# Binder design against a YbhB/YbcL family Raf kinase inhibitor-like protein

Target, YbhB/YbcL family Raf kinase inhibitor-like protein: MTLELKSAAFTPGSDIPKKFTCDGPDVSPALSWSELPANTQSISLIMDDPDAPAGTWVHWVLYDLPATMRELPENVPKDRELKNSARQGSNDFGRIGYGGPCPPPGRAHRYFFKLYALDAKTNLGPGATKAELERAMKGHILAQGELMGRYKR

Starting binder, an 84-residue minibinder: QEELLKEALKVLKKLVGDDIEILKKKLMKNDDGDIVAIFFYYNKKTKEKYMMMLYLYDGKWYEYLYPAPLTEKQFERYKKMFGI

This is the structural model for those sequences.
Amino acid sequence: MTLELKSAAFTPGSDIPKKFTCDGPDVSPALSWSELPANTQSISLIMDDPDAPAGTWVHWVLYDLPATMRELPENVPKDRELKNSARQGSNDFGRIGYGGPCPPPGRAHRYFFKLYALDAKTNLGPGATKAELERAMKGHILAQGELMGRYKR
Amino acid sequence: QEELLKEALKVLKKLVGDDIEILKKKLMKNDDGDIVAIFFYYNKKTKEKYMMMLYLYDGKWYEYLYPAPLTEKQFERYKKMFGI
């Protein structure tokens, strides 16, 4: 099942504003999504860049969001645990939470925000990697969606 | 490839100083023609391990990944990621 994932900050396929990148305050953009399947128990999000010169680069790992949520605000705190009990993992910068686009000079990179509606909570502690989250999601994905934005410096 | 790594190593030392020990190094070239030099090094002053990625663009090397101290888990993860 496919979810619609969008941001008020940019249209699909367009440039991600500097605000959400290493050339600005580097805060996460606001996101919103379509209605989830009724049996959804948690929501996970992965943001990554497949165009990175050394292979796919993970920018954001977020999991165990409450199933009742339809949106994330701008500037999700870069904490291991959020007030809503959601948890954030390690990105490929070696940090917790969101790390925005920061490509080397040259061509634009594509940044994919991927949202997953799960039939269970992951039960992962804070600091999980993309690989650990993907392993925990295997066999539990009810629906998913993606939003792509571009950025170049 | 050996010459490019030697060039990149000079840039690394310019950025982080000479008091380092190179633990691993690799030059990567992807399908789009990007050239990246990856260094894992030990800083003798801080006594910590780091990773540096340098990207070659228009004849010049750019710091692409900001170096930060690595935990042992991060060090092993990056080694697997880059096949080192």

All the structures here, and every effect on binding described below, come from a structure prediction model; none of it was measured in a laboratory.

## V36A

Against the target, the V36A variant was predicted to perform worse than the best design so far, which at this point was the starting design. V36 sits on the binder's second strand, where its side chain packed against the target's P53. With alanine there, the model did not settle on a reliable placement for the binder, so no new contact can be read. Alanine is also nonpolar but smaller, and the likely reason for the drop is that it fills less of the space beside the proline. The starting design was kept.

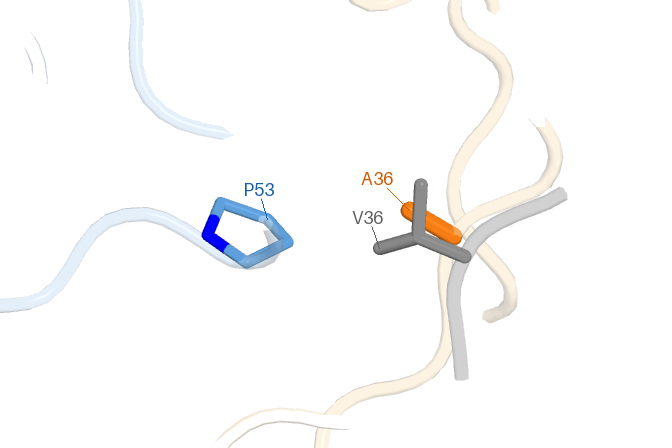
Close-up of V36A with the target's P53; the old side chain is gray, the new one orange and the target's residue blue. Only one of the repeated predictions is pictured each time, with dashes for its possible hydrogen bonds; only those that persist from model to model count as bonds in the text.

## M28V

Applied to this binder, M28V was predicted to be neutral for binding the target. M28 is on the binder's first strand, and its long, flexible side chain rested on the target's A54. The shorter V28 made only slight contact, with the neighboring P53. Elsewhere, the binder's D32 no longer packed against the target's R107. These small losses came with no clear change in the predicted ranking, which suggests that this edge of the interface tolerates a shorter nonpolar side chain. The change was not carried forward.

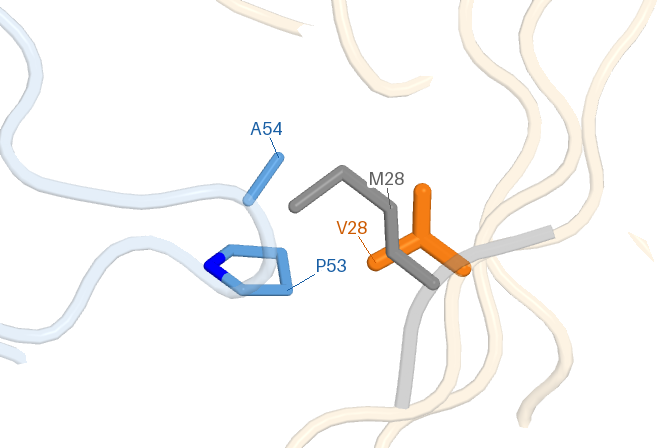
Close-up of M28V with the target's P53 and A54.

## L15I

The L15I variant showed unchanged predicted binding to the target. L15 lies on the binder's first helix and had no lasting contact with the target, and neither did I15. Leucine and isoleucine are both nonpolar and the same size, differing only in where they branch. A swap this mild, away from the interface, would be expected to matter little. The starting design remained the best design so far.

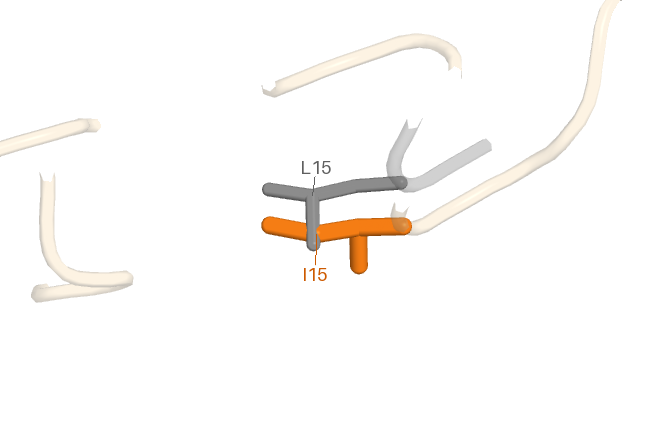
Close-up of L15I, where no target residue is close enough to be drawn.

## L54T

With L54T, the predicted association of this binder with the target seemed to deteriorate badly. L54 is on the binder's third strand, between two residues that face the target, M53 and Y55, but it made no steady contact of its own. The T54 design gave no dependable placement on the target. Since there was no direct contact to lose, the cause may lie inside the binder: threonine is smaller and more polar than leucine, and could support the fold less well. The contacts alone cannot confirm that. The change was dropped.

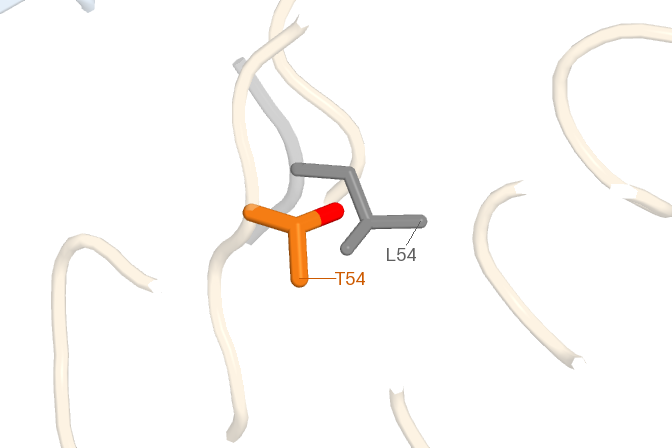
Close-up of L54T, where no target residue is close enough to be drawn.

## D34Q

Against the target, the D34Q variant was predicted to perform far worse than the best design so far. D34, on the binder's second strand, did two jobs: it packed against the target's P53 and formed a salt bridge with the target's R107. Glutamine is polar but uncharged, so it cannot form that salt bridge. Losing the negative charge opposite a positive arginine is the likely reason for the fall, although the variant's own placement was too uncertain to show what Q34 did instead. The starting design stayed in place.

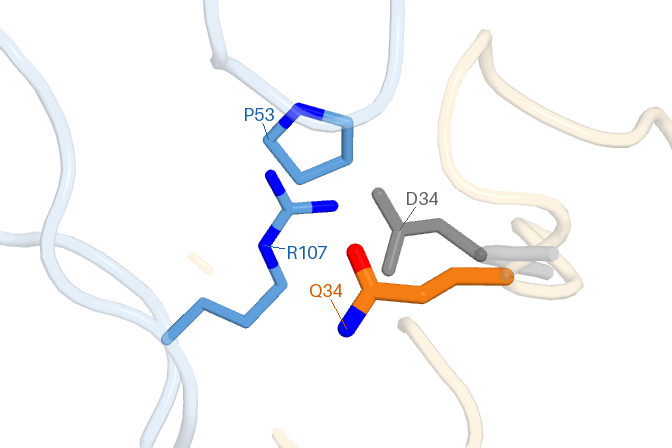
Close-up of D34Q with the target's P53 and R107.

## I35T/L65I

Applied to this binder, I35T/L65I was predicted to be strongly detrimental to binding the target. I35, on the second strand, had no steady contact with the target. L65, on the fourth strand, packed against two of the target's aromatic residues, W57 and F93. The model could not place the double variant with any certainty, so the new contacts are unknown. I35T exchanged a nonpolar side chain for a more polar one, while L65I only moved a branch. Either change, or the pair together, could be responsible. Neither was kept.

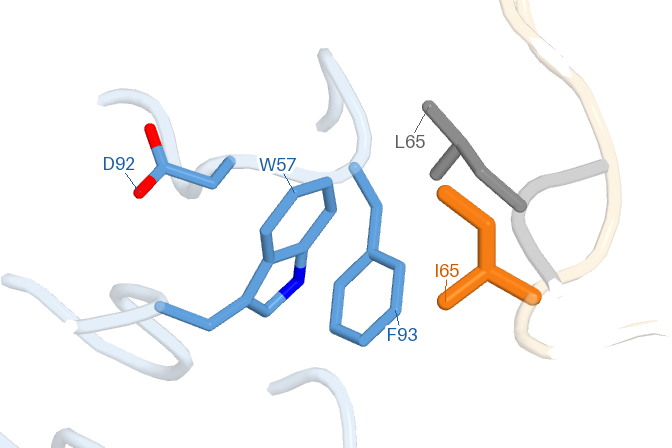
Close-up of L65I, from the I35T/L65I design, with the target's W57, D92 and F93.

## M81W

The M81W variant showed much reduced predicted binding to the target. M81 is on the binder's second helix, where it packed against the target's D92. Tryptophan is far bulkier and more rigid than methionine, and it may not have fitted into the space available. That remains an inference, because the variant had no trustworthy placement from which to see where W81 would go. The best design so far was still the starting one.

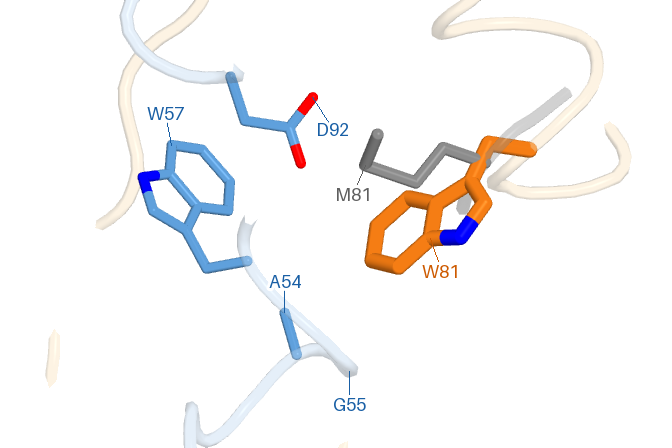
Close-up of M81W, with the variant laid onto the earlier design's pose, and the target's A54, G55, W57 and D92.

## F82M

With F82M, the predicted association of this binder with the target seemed to deteriorate sharply. F82 is the next residue along the second helix, and its aromatic ring packed against the target's A54. Methionine is also nonpolar, but it is slimmer and has no ring. The broad, flat face of phenylalanine was probably hard to replace here, though the M82 design was again placed too uncertainly for its contacts to be compared. The change was not carried forward.

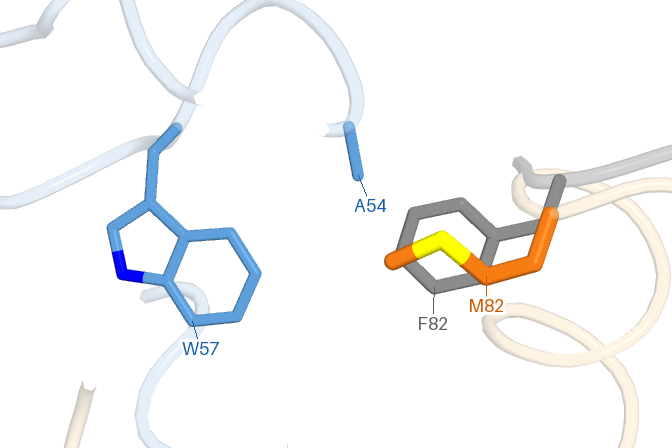
Close-up of F82M with the target's A54 and W57.

## R77M

Against the target, the R77M variant was predicted to perform far worse than the best design so far. R77, on the binder's second helix, formed a salt bridge with the target's D92. Methionine has some of arginine's length but none of its charge, so it could not keep that pairing. The lost attraction between opposite charges is the likely explanation, although no reliable placement was found for the M77 design. The starting design was retained.

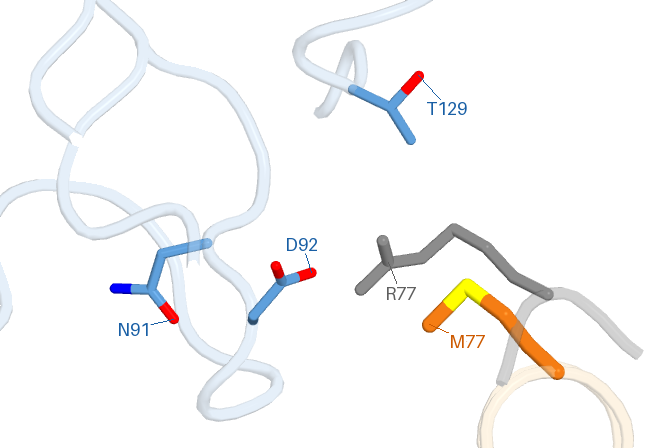
Close-up of R77M with the target's N91, D92 and T129.

## P67T

Applied to this binder, P67T was predicted to be highly beneficial for binding the target. P67, at the end of the binder's fourth strand, had no steady contact with the target, whereas T67 packed against the target's F93. Next to it, the backbone of A68 gained a hydrogen bond with the backbone of F93, and M51 on the third strand came to pack against the target's W57. In exchange, M53 gave up its packing on W57, and D32 its packing on R107. Proline is rigid and has no backbone N-H, so replacing it may have let this end of the strand settle closer to the target. P67T became the best design so far, and the next changes were made on it.

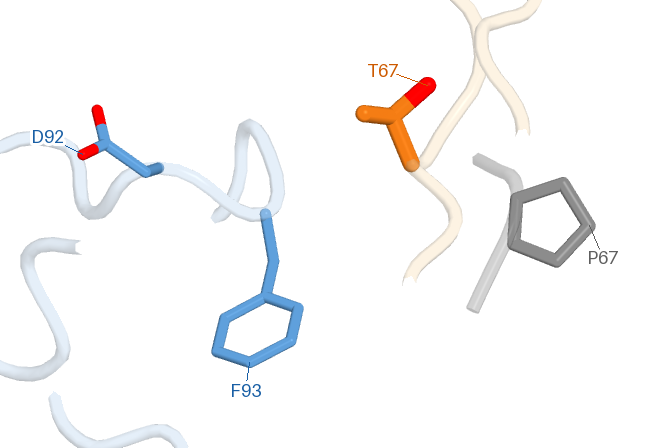
Close-up of P67T, with the old binder laid onto the new pose, and the target's D92 and F93.

## M53R/Y64K

The M53R/Y64K variant showed much reduced predicted binding to the target. In the P67T design, M53 on the third strand packed against the target's A54, and Y64 on the fourth strand packed against the target's P53, P103 and P104. The two changes put positive charges where nonpolar and aromatic side chains had met a mostly nonpolar surface, which is a plausible reason for the loss. They were tried only together, so their shares cannot be separated, and the variant had no dependable placement. P67T remained the best design so far.

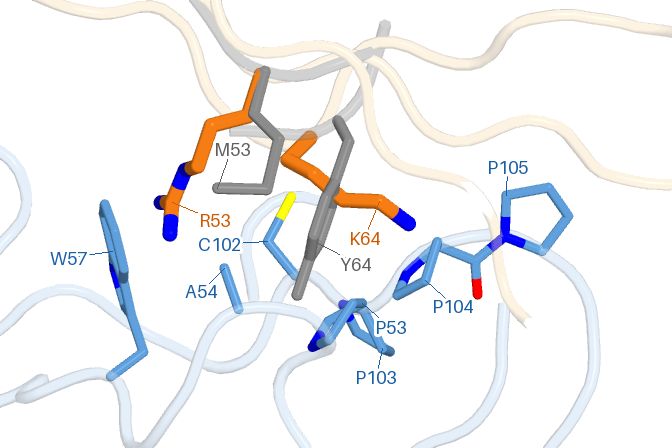
Close-up of M53R/Y64K, with the variant laid onto the earlier design's pose, and the target's P53, A54, W57, C102, P103, P104 and P105.

## I38M/Y55V

With I38M/Y55V, the predicted association of this binder with the target seemed to deteriorate greatly. I38, on the second strand, only grazed the target's A54. Y55, on the third strand, packed against three target prolines, P53, P104 and P105. Valine lacks the tyrosine's large ring and covers much less surface, so Y55V had more contact to lose. Even so, the pair was not split, and the model gave no firm placement for the variant. Neither change was kept.

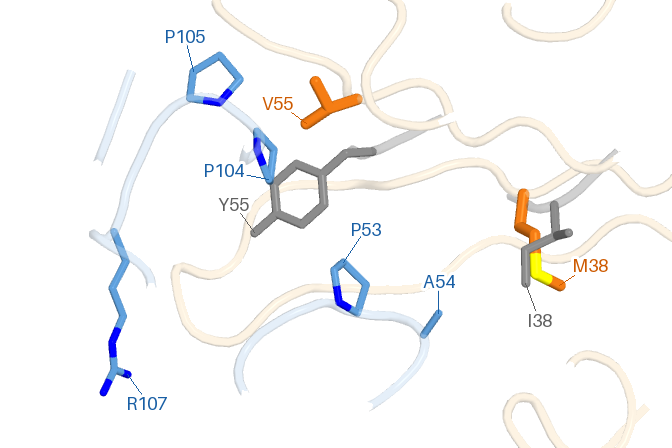
Close-up of I38M/Y55V with the target's P53, A54, P104, P105 and R107.

## Q74D/M81K

Against the target, the Q74D/M81K variant was predicted to perform better than the best design so far. Both positions are on the binder's second helix, and in the P67T design both had only marginal contact, Q74 with the target's G94 and M81 with its D92. D74 made no steady contact. K81 did more: its side chain formed a hydrogen bond to the backbone of the target's T56 and packed against W57. The binder's R77 also came to pack against the target's T129. A long, flexible, charged side chain seems to suit position 81, but the two changes were not tested apart. Both were carried forward.

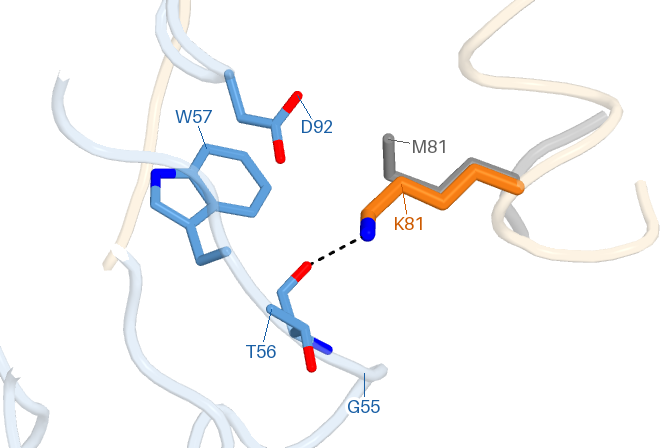
Close-up of M81K, from the Q74D/M81K design, with the target's G55, T56, W57 and D92.

## V36A on the Q74D/M81K design

Applied to this binder, V36A was again predicted to be detrimental to binding the target. As before, V36 packed against the target's P53. This time the variant could be placed, and it showed A36 with no steady contact to the target. M53, on the neighboring strand, also lost its packing on the target's A54. That fits the earlier inference that alanine is too small to fill this spot. The Q74D/M81K design was kept.

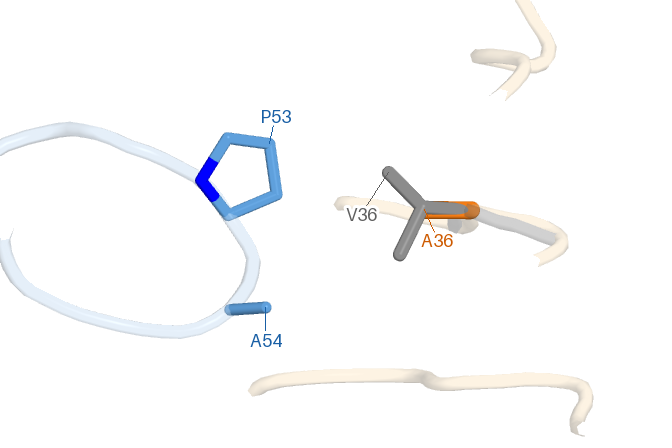
Close-up of V36A with the target's P53 and A54.

## D34N/L65I

The D34N/L65I variant showed much reduced predicted binding to the target. D34 had packed against the target's P53 and paired with R107, and N34 did neither. I65, by contrast, kept the packing of L65 on the target's W57 and F93. The binder's N30 lost its hydrogen bond to the backbone of P53. M53 gained packing on W57, and the backbone of Y66 gained a hydrogen bond to R95, but neither made up for the losses. Asparagine is close to aspartate in size but has no charge, so the missing salt bridge is the likelier cause, though the pair was not separated. Neither change was carried forward.

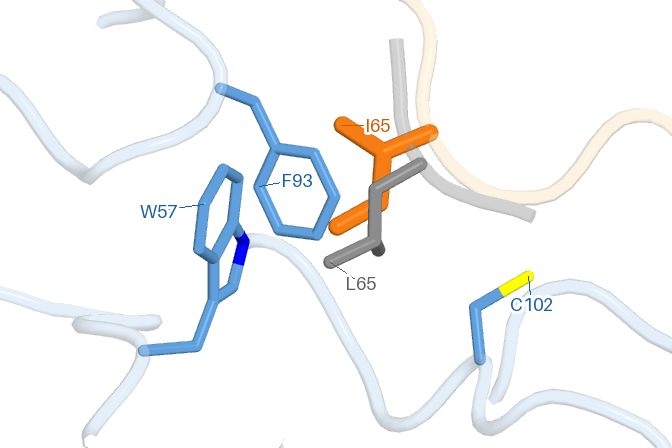
Close-up of L65I, from the D34N/L65I design, with the target's W57, F93 and C102.

## Y78L

With Y78L, the predicted association of this binder with the target seemed to improve. Y78, on the second helix, packed against the target's D92, and its side chain formed hydrogen bonds to the backbone of D92 and G94. L78 kept the packing but could not make those bonds. One turn earlier on the helix, D74 gained a hydrogen bond to the target's S90. The listed contacts do not fully explain the gain, since two hydrogen bonds went and one came; the smaller leucine may simply have let the helix sit better. Y78L was carried forward.

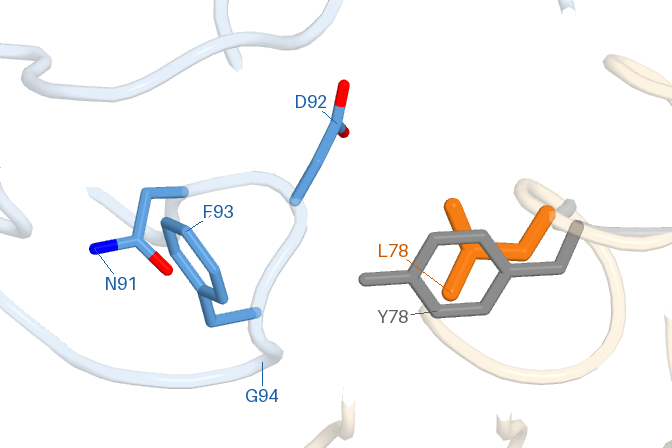
Close-up of Y78L with the target's N91, D92, F93 and G94.

## The final design

The Y78L design, which also carries P67T, Q74D and M81K, ended as the best overall, and it was predicted to bind far better than the starting design.

Final binder: QEELLKEALKVLKKLVGDDIEILKKKLMKNDDGDIVAIFFYYNKKTKEKYMMMLYLYDGKWYEYLYTAPLTEKDFERLKKKFGI

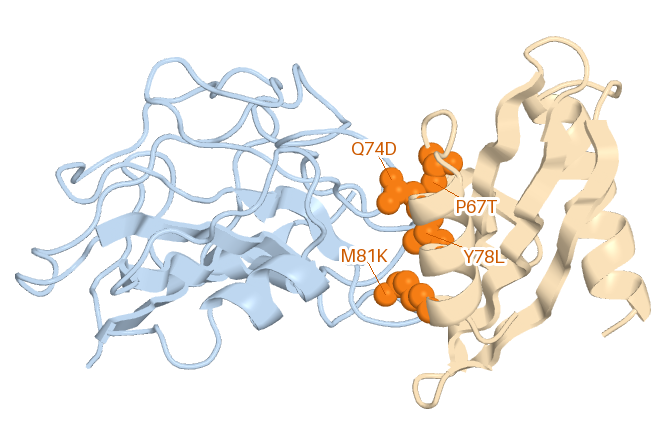
The whole final complex, with the target in pale blue, the binder in pale orange and the side chains that differ from the start as orange spheres.

## What this target wants from a binder

The predictions favor a binder whose strands cover the target's proline-rich loops with nonpolar and aromatic side chains. Y55 and Y64 lie over P53 and the prolines at 103 to 105, and the designs that replaced either one, always alongside a second change, fell sharply. V36 should stay larger than alanine, which did worse on two backgrounds. M28 is more forgiving.

Charge matters at fixed points. Position 34 calls for a negative side chain facing the target's R107: glutamine alone fared badly, as did asparagine paired with L65I. Position 77 calls for a positive one facing D92. On the same helix, F82 is best left aromatic, and position 81 appears to suit lysine, which reaches T56 and W57, but not tryptophan. Leucine at 78 was favored over tyrosine, for reasons the contacts leave partly open.

The largest single gain came at position 67, where threonine in place of proline brought the end of the fourth strand onto F93. It is also wise to leave L54 alone, even though it does not touch the target. L65 packs well on W57 and F93, but isoleucine there was never tested by itself, so its effect remains open.